# Designing a minibinder for an ArsR family regulator

The binder covers a mostly helical surface, with a few intervening loops, on an ArsR family transcriptional regulator from Actinomycetes. The binder has 79 residues, and its contacts come from a helix, three strands and loops. All structures here are models, and every gain, loss or lack of change in binding is computed rather than measured.

Target sequence: MDESHLLAVVNARHLVDDLQTIRRGWESKITARRNSAVHRVADLLIKHPVINAQLVSDQLHIAIGNVYRYLDPLVEARIIVELTDQGRNRAWRSPEVLSALDAFTERAGRRALFA

Starting binder: DLARRAAEALRAALRAARRHPGEPAQITIHFVPEDEKPAEVRRVLGGPPPDARELVVYAGPDPDDPRVVHVFIFGRLLQ

This is the structural model for those sequences.
Amino acid sequence: MDESHLLAVVNARHLVDDLQTIRRGWESKITARRNSAVHRVADLLIKHPVINAQLVSDQLHIAIGNVYRYLDPLVEARIIVELTDQGRNRAWRSPEVLSALDAFTERAGRRALFA
Amino acid sequence: DLARRAAEALRAALRAARRHPGEPAQITIHFVPEDEKPAEVRRVLGGPPPDARELVVYAGPDPDDPRVVHVFIFGRLLQ
Repeated sequence: MDESHLLAVVNARHLVDDLQTIRRGWESKITARRNSAVHRVADLLIKHPVINAQLVSDQLHIAIGNVYRYLDPLVEARIIVELTDQGRNRAWRSPEVLSALDAFTERAGRRALFA
Repeated sequence: DLARRAAEALRAALRAARRHPGEPAQITIHFVPEDEKPAEVRRVLGGPPPDARELVVYAGPDPDDPRVVHVFIFGRLLQ
């Protein structure tokens, strides 16, 4: 195992730790009842940092007309931010998950630049 | 170098994810047990994984929709 592989493992571990920390931090921000679908949407966001209503409906088996109800608490808690500018093709993103991915790519990119 | 190319593909998807809502990129993160690495990559991407002896993270576009990028995180990193 060479130095590049060890660095790749360390960088991947940092990403996993970041994602776990993010999800744990959301627990204190979500005020919905324990069995609410809001928590399942939060879990989905760790794997899908950019979502739309159809994705949530398909992945969680929630009627599409009900999806927005479960997104609202996450928007209010600033866990997700809406991308939509005109109310069409509505999408939301998790800034924290995207930032963790940014940090991961910057660590890997710096190694390549130094080689 | 495989890790660098995977990171660059993911970086492009991250830039696209911040663009106008009409064309959002999607990123899907898969947490893959080490003993299932080849099967999980093959299932999602529809083909063999890249030829890498010690891949910890792989990223690449969905074979049917290039705006979707898959990130695979392998093994014991999930303990």

Each mutant is compared with the working design, the best one so far. Edits always refer to the binder, and target residues are marked as such.

## The first helix and the sheet

What do I27V and L78F do together? I27, on strand 1, rests against target P49 and L101, while loop residue L78 meets target V16.

Prediction: Binding is reduced. V27 keeps only target P49, F78 just grazes target R13 and V16, and binder L14 loses target L98. Looser packing is a likely cause, though neither edit can be singled out.

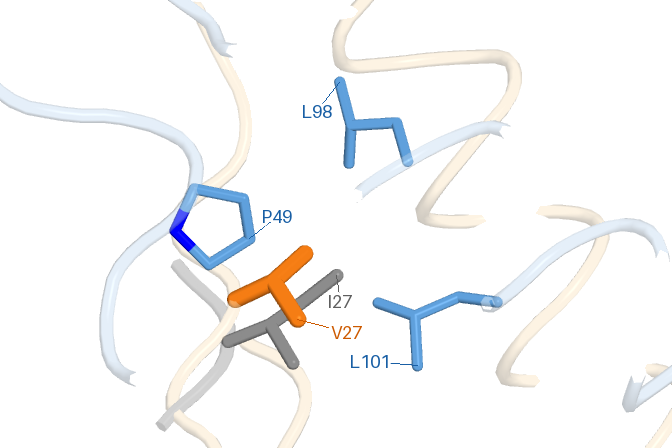
I27V near target P49, L98 and L101, with the old side chain gray, the new one orange and target residues blue. The close-ups each come from a single predicted structure, whose polar contacts are dashed; the text counts only contacts that most of the models share.

What follows from R11S in helix 1? R11 lies against target T105, hydrogen-bonds to its backbone and forms a salt bridge with target E106.

Prediction: The edit is neutral, and R11 stays. Serine only brushes target T105, so the arginine's polar contacts seem dispensable, perhaps because water competes for them.

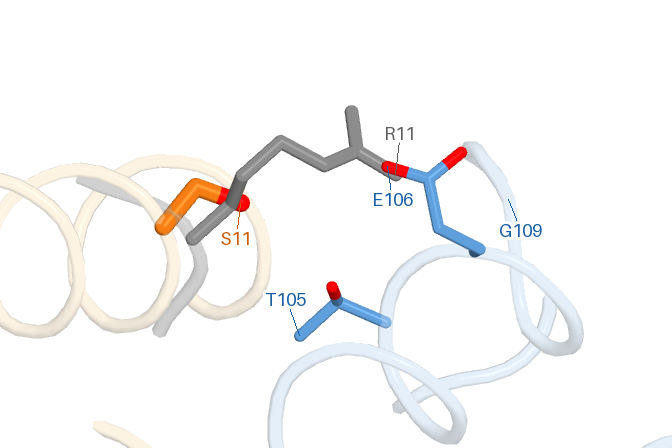
R11S with target T105, E106 and G109.

How does the binder respond to F31V with V57G? F31, on strand 1, sits against target L19, I46 and K47; V57, on strand 2, meets target A12 and F104.

Prediction: The pair is deleterious. V31 has no lasting contact, G57 hardly reaches target F104, and the binder shifts. Both edits remove hydrophobic bulk, and either could be responsible.

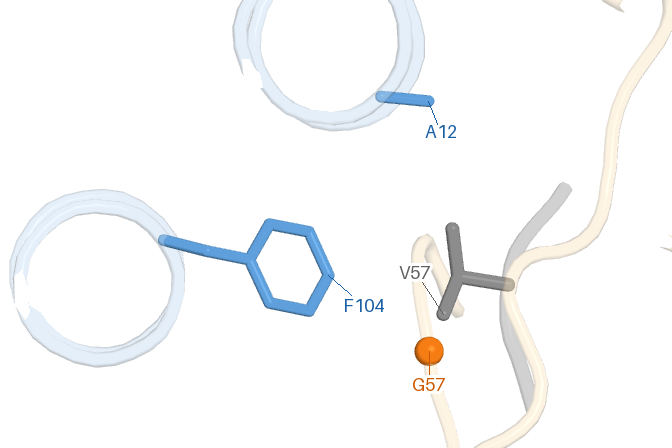
V57G with target A12 and F104.

## Loops and strands around the contact face

What about D35G, in a loop where the aspartate makes no lasting target contact?

Prediction: Binding is improved, and G35 enters the working design. Glycine makes no contact either, but binder E54 now meets target V9, and binder L55 meets target A12 and R13. A more flexible loop may let the binder settle differently.

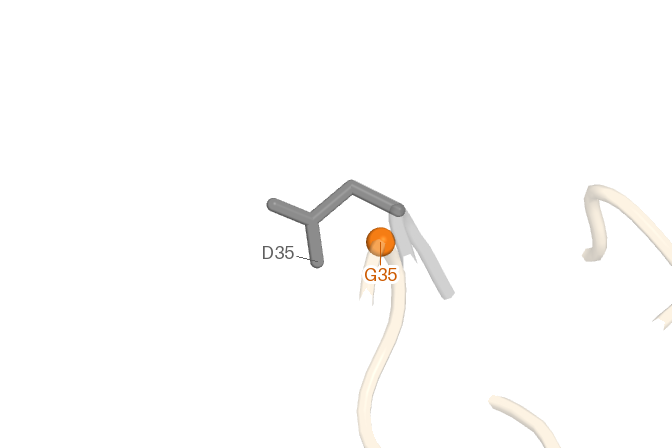
D35G, with no target residue near enough to be drawn.

Y58, on strand 2, also lacks a steady target contact. What does Y58R bring?

Prediction: This edit is beneficial and is carried forward. R58 lies against target F114 and hydrogen-bonds to the backbone of target A115, while binder A7 also gains target F114. Arginine's long stem and polar tip probably suit the target's C-terminal end.

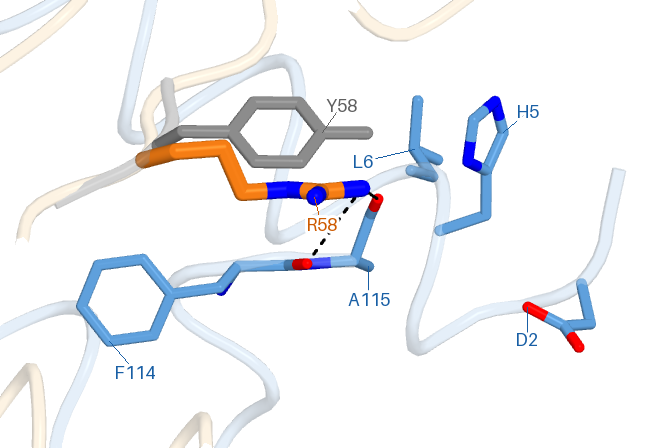
Y58R with target D2, H5, L6, F114 and A115.

What happens when I29W is paired with R58L? I29, on strand 1, nestles against target K47 and L101 and shares a backbone hydrogen bond with that lysine. R58 holds the contacts just described.

Prediction: Binding is greatly reduced, and the mutant cannot be placed reliably on the target. Tryptophan may crowd the backbone pairing, and leucine cannot make arginine's side-chain hydrogen bond. Their separate effects are unresolved.

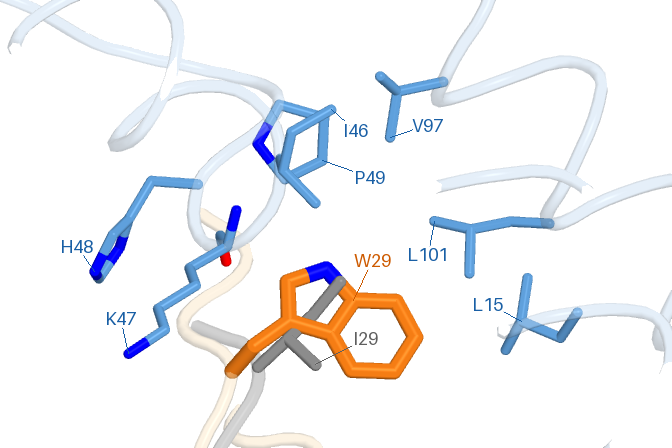
I29W with target L15, I46, K47, H48, P49, V97 and L101.

Does A59I matter on strand 2, where the alanine touches target F114?

Prediction: Binding is essentially unchanged, so A59 remains. Isoleucine touches the same phenylalanine, and its extra bulk apparently adds little.

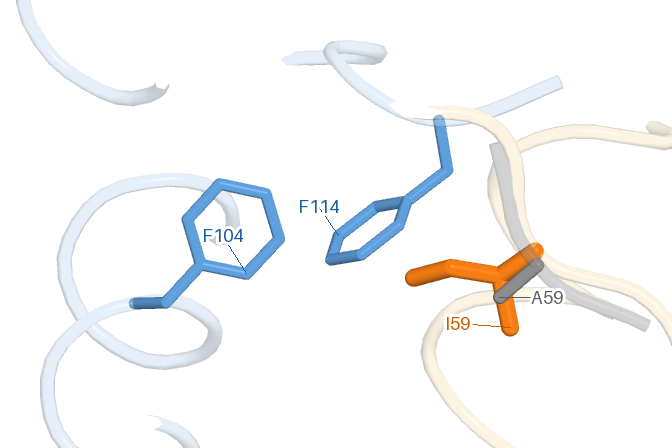
A59I with target F104 and F114.

How do A6G and I29K fare? A6, in helix 1, touches target F114, and I29 meets target K47 and L101.

Prediction: They are strongly deleterious, leaving no trustworthy binding pose. Lysine would bring positive charge into a hydrophobic spot beside target K47, while glycine may weaken the helix. Either could contribute.

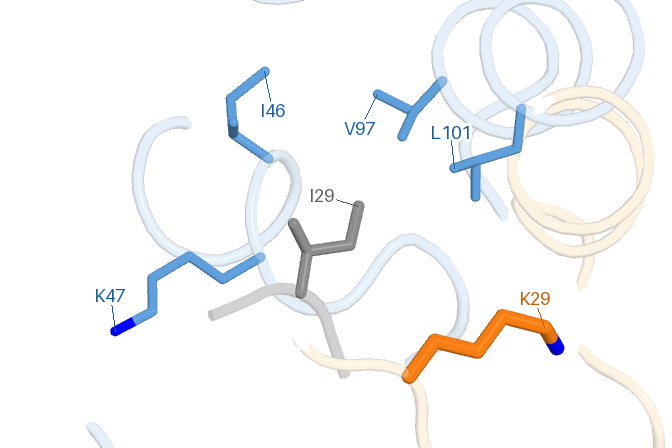
I29K with target I46, K47, V97 and L101, the mutant overlaid on the earlier design's pose.

What does R58I do alone, replacing the arginine that reaches target F114 and A115?

Prediction: Binding is reduced. Isoleucine makes no steady target contact. Like tyrosine before it, it lacks the long, flexible, charged side chain that seems to suit this position.

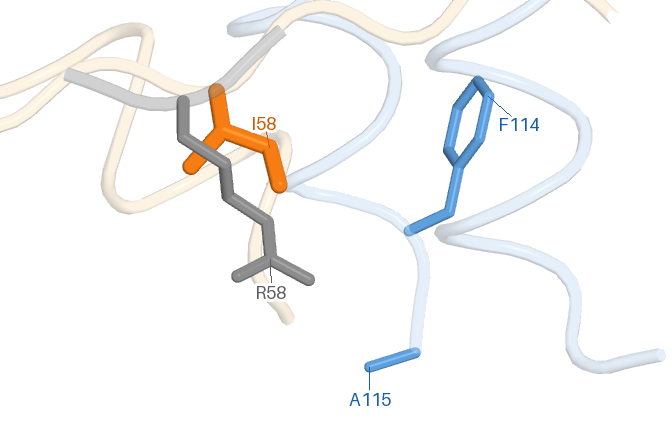
R58I with target F114 and A115.

What is the effect of I27N, with I27 now resting against target P49?

Prediction: Binding is sharply reduced, and the binder's placement becomes uncertain. Asparagine is similar in size but polar, which suggests that this spot needs a hydrophobic side chain.

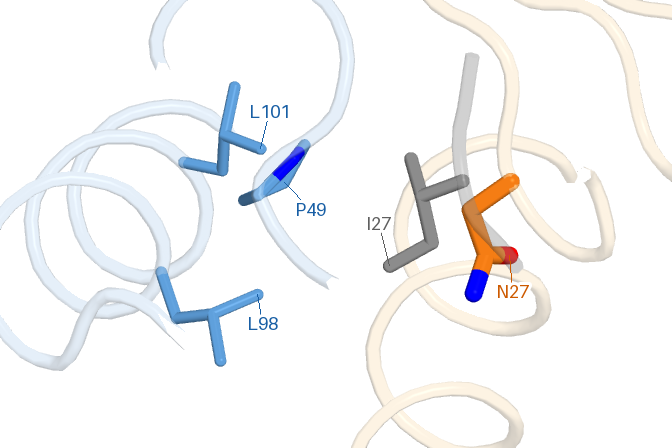
I27N with target P49, L98 and L101.

Loop residue E54 hydrogen-bonds to target H5 and touches target V9. What comes of E54I?

Prediction: The change is neutral and is not kept. Isoleucine retains target V9 but loses the hydrogen bond, which may be worth little or be offset by hydrophobic contact.

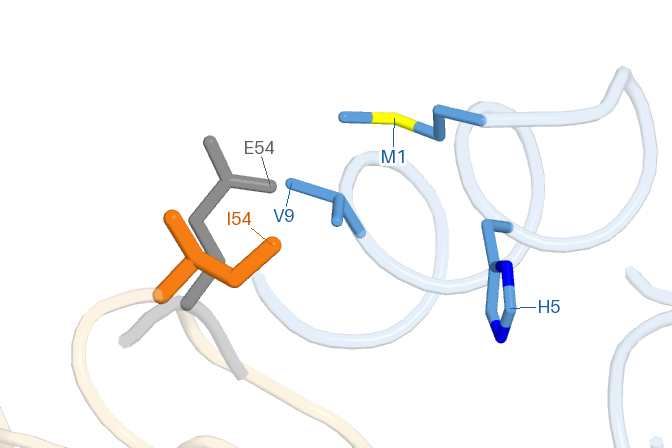
E54I with target M1, H5 and V9.

## The helix, the sheet and the C-terminal loop

What if A9L accompanies A59I? A9, in helix 1, has no steady target contact, and A59 touches target F114.

Prediction: Binding is improved, and both edits join the working design. L9 makes no lasting contact, I59 only skims target F104, binder A3 and A7 lose target F114, and binder A17 loses target L98. These contacts do not explain the gain. Since A59I alone is neutral, A9L probably matters, by itself or with I59, perhaps through packing within the binder.

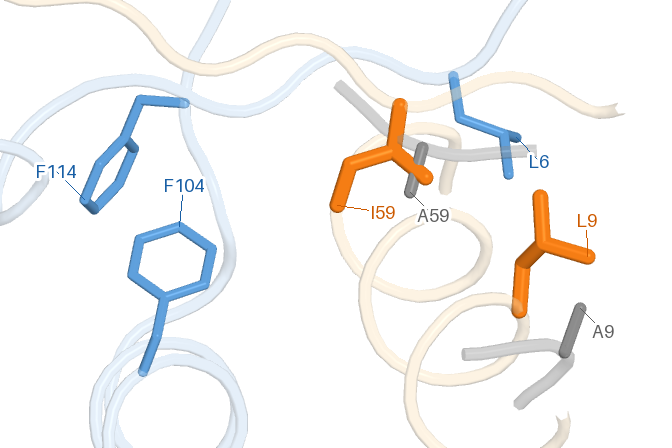
A59I and A9L with target L6, F104 and F114.

How does I27V combine with I59F? Here I27 meets target P49 and L101, and I59 skims target F104.

Prediction: The combination is strongly deleterious. F59 rests against target F104, but V27 only grazes target K47, H48, P49 and L101. Both mutants carrying V27 lose ground, hinting that valine is too short, although it is never tested alone and the bulky F59 may also interfere.

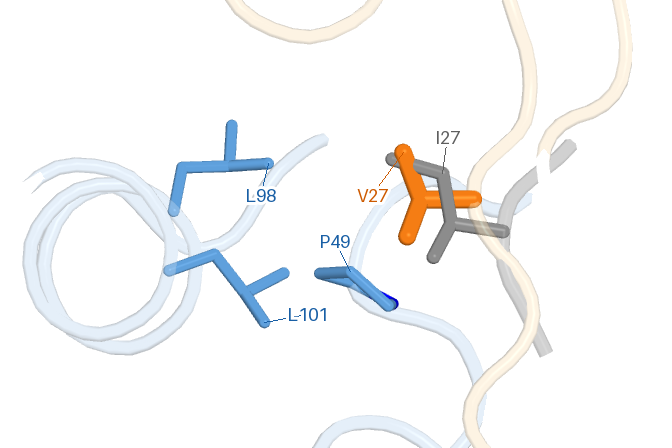
I27V with target P49, L98 and L101.

What does L77N change in the C-terminal loop, where L77 by now has no steady target contact?

Prediction: Binding is about unchanged, and L77 is retained. Asparagine brushes target R13; a polar residue is probably tolerated because little packing is at stake.

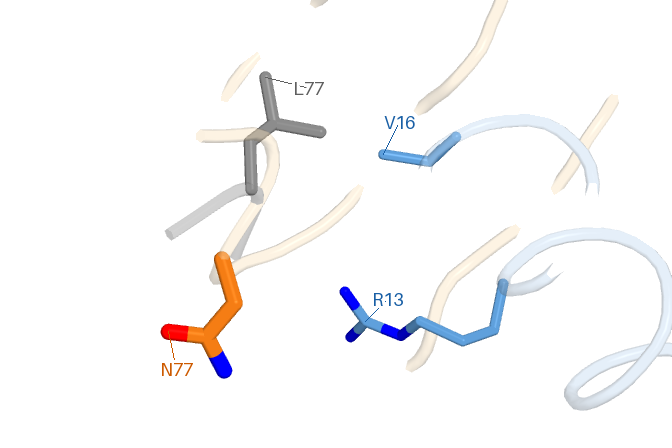
L77N with target R13 and V16.

What results from A3M with I73Y? A3, in helix 1, has no lasting target contact, while I73, on strand 3, lies against target V16.

Prediction: Binding is greatly reduced, despite added contacts. M3 meets target A8, Y73 meets target L15 and V16, and binder R4 gains target A112. The larger side chains may disturb the fit, but the contacts do not show which is at fault.

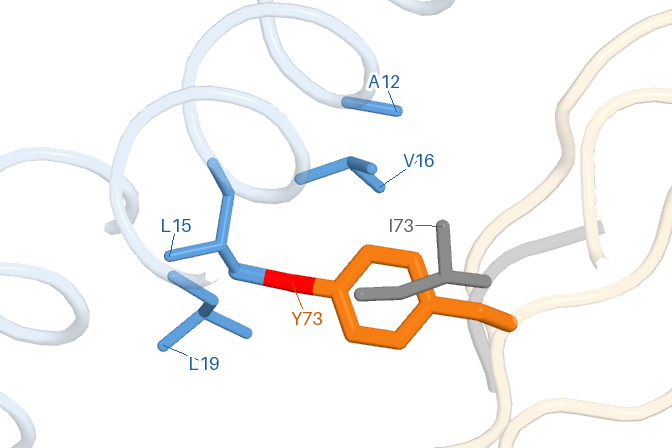
I73Y with target A12, L15, V16 and L19.

And Q26S, on strand 1, where the glutamine has no steady target contact?

Prediction: The edit is neutral, so Q26 stays. Serine makes no contact either, consistent with a side chain outside the interface.

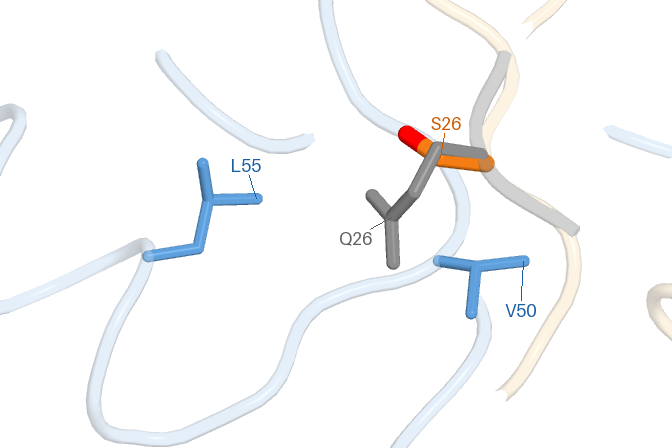
Q26S with target V50 and L55.

## The whole interface

The best design carries A9L, D35G, Y58R and A59I. Its predicted binding is greatly improved over the start, and its interface is modelled with confidence.

Final binder: DLARRAAELLRAALRAARRHPGEPAQITIHFVPEGEKPAEVRRVLGGPPPDARELVVRIGPDPDDPRVVHVFIFGRLLQ

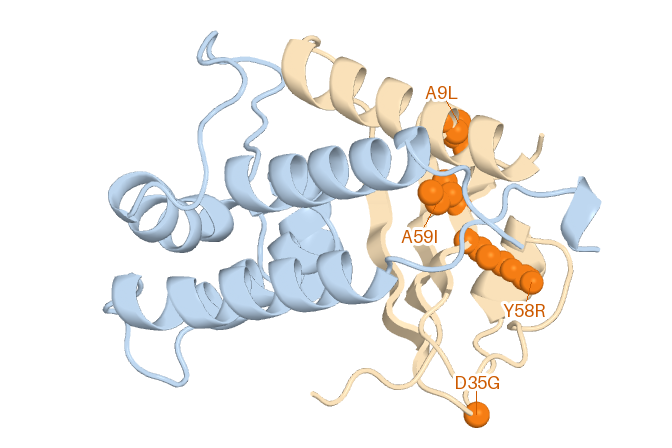
The final complex, with the target pale blue, the binder pale orange and side chains that differ from the start as orange spheres.

The predictions favor a hydrophobic strand 1, with binder I27 against target P49 and L101, I29 pairing its backbone with target K47, and F31 against target L19 and I46. The evidence is most direct for I27, since I29 and F31 change only alongside other edits.

Around this strand, binder L55, V57 and I73 cover the patch formed by target A12, V16 and F104. In helix 1, binder L10 meets target T105, L14 meets target L98 and L101, and R18 forms a salt bridge with target D102, though these three helix positions are untested.

At binder position 58 the predictions favor arginine, which in the final model forms a salt bridge with target D2 in place of its earlier contacts. They also favor G35 and the L9 and I59 pair, whose benefits appear indirect. Binder positions 11, 26, 54 and 77 tolerate the substitutions tried.

The models argue against a polar residue at binder position 27. More tentatively, they discourage shrinking positions 27, 31 or 57, placing bulk or charge at 29, and putting aromatic rings at 59 or 73.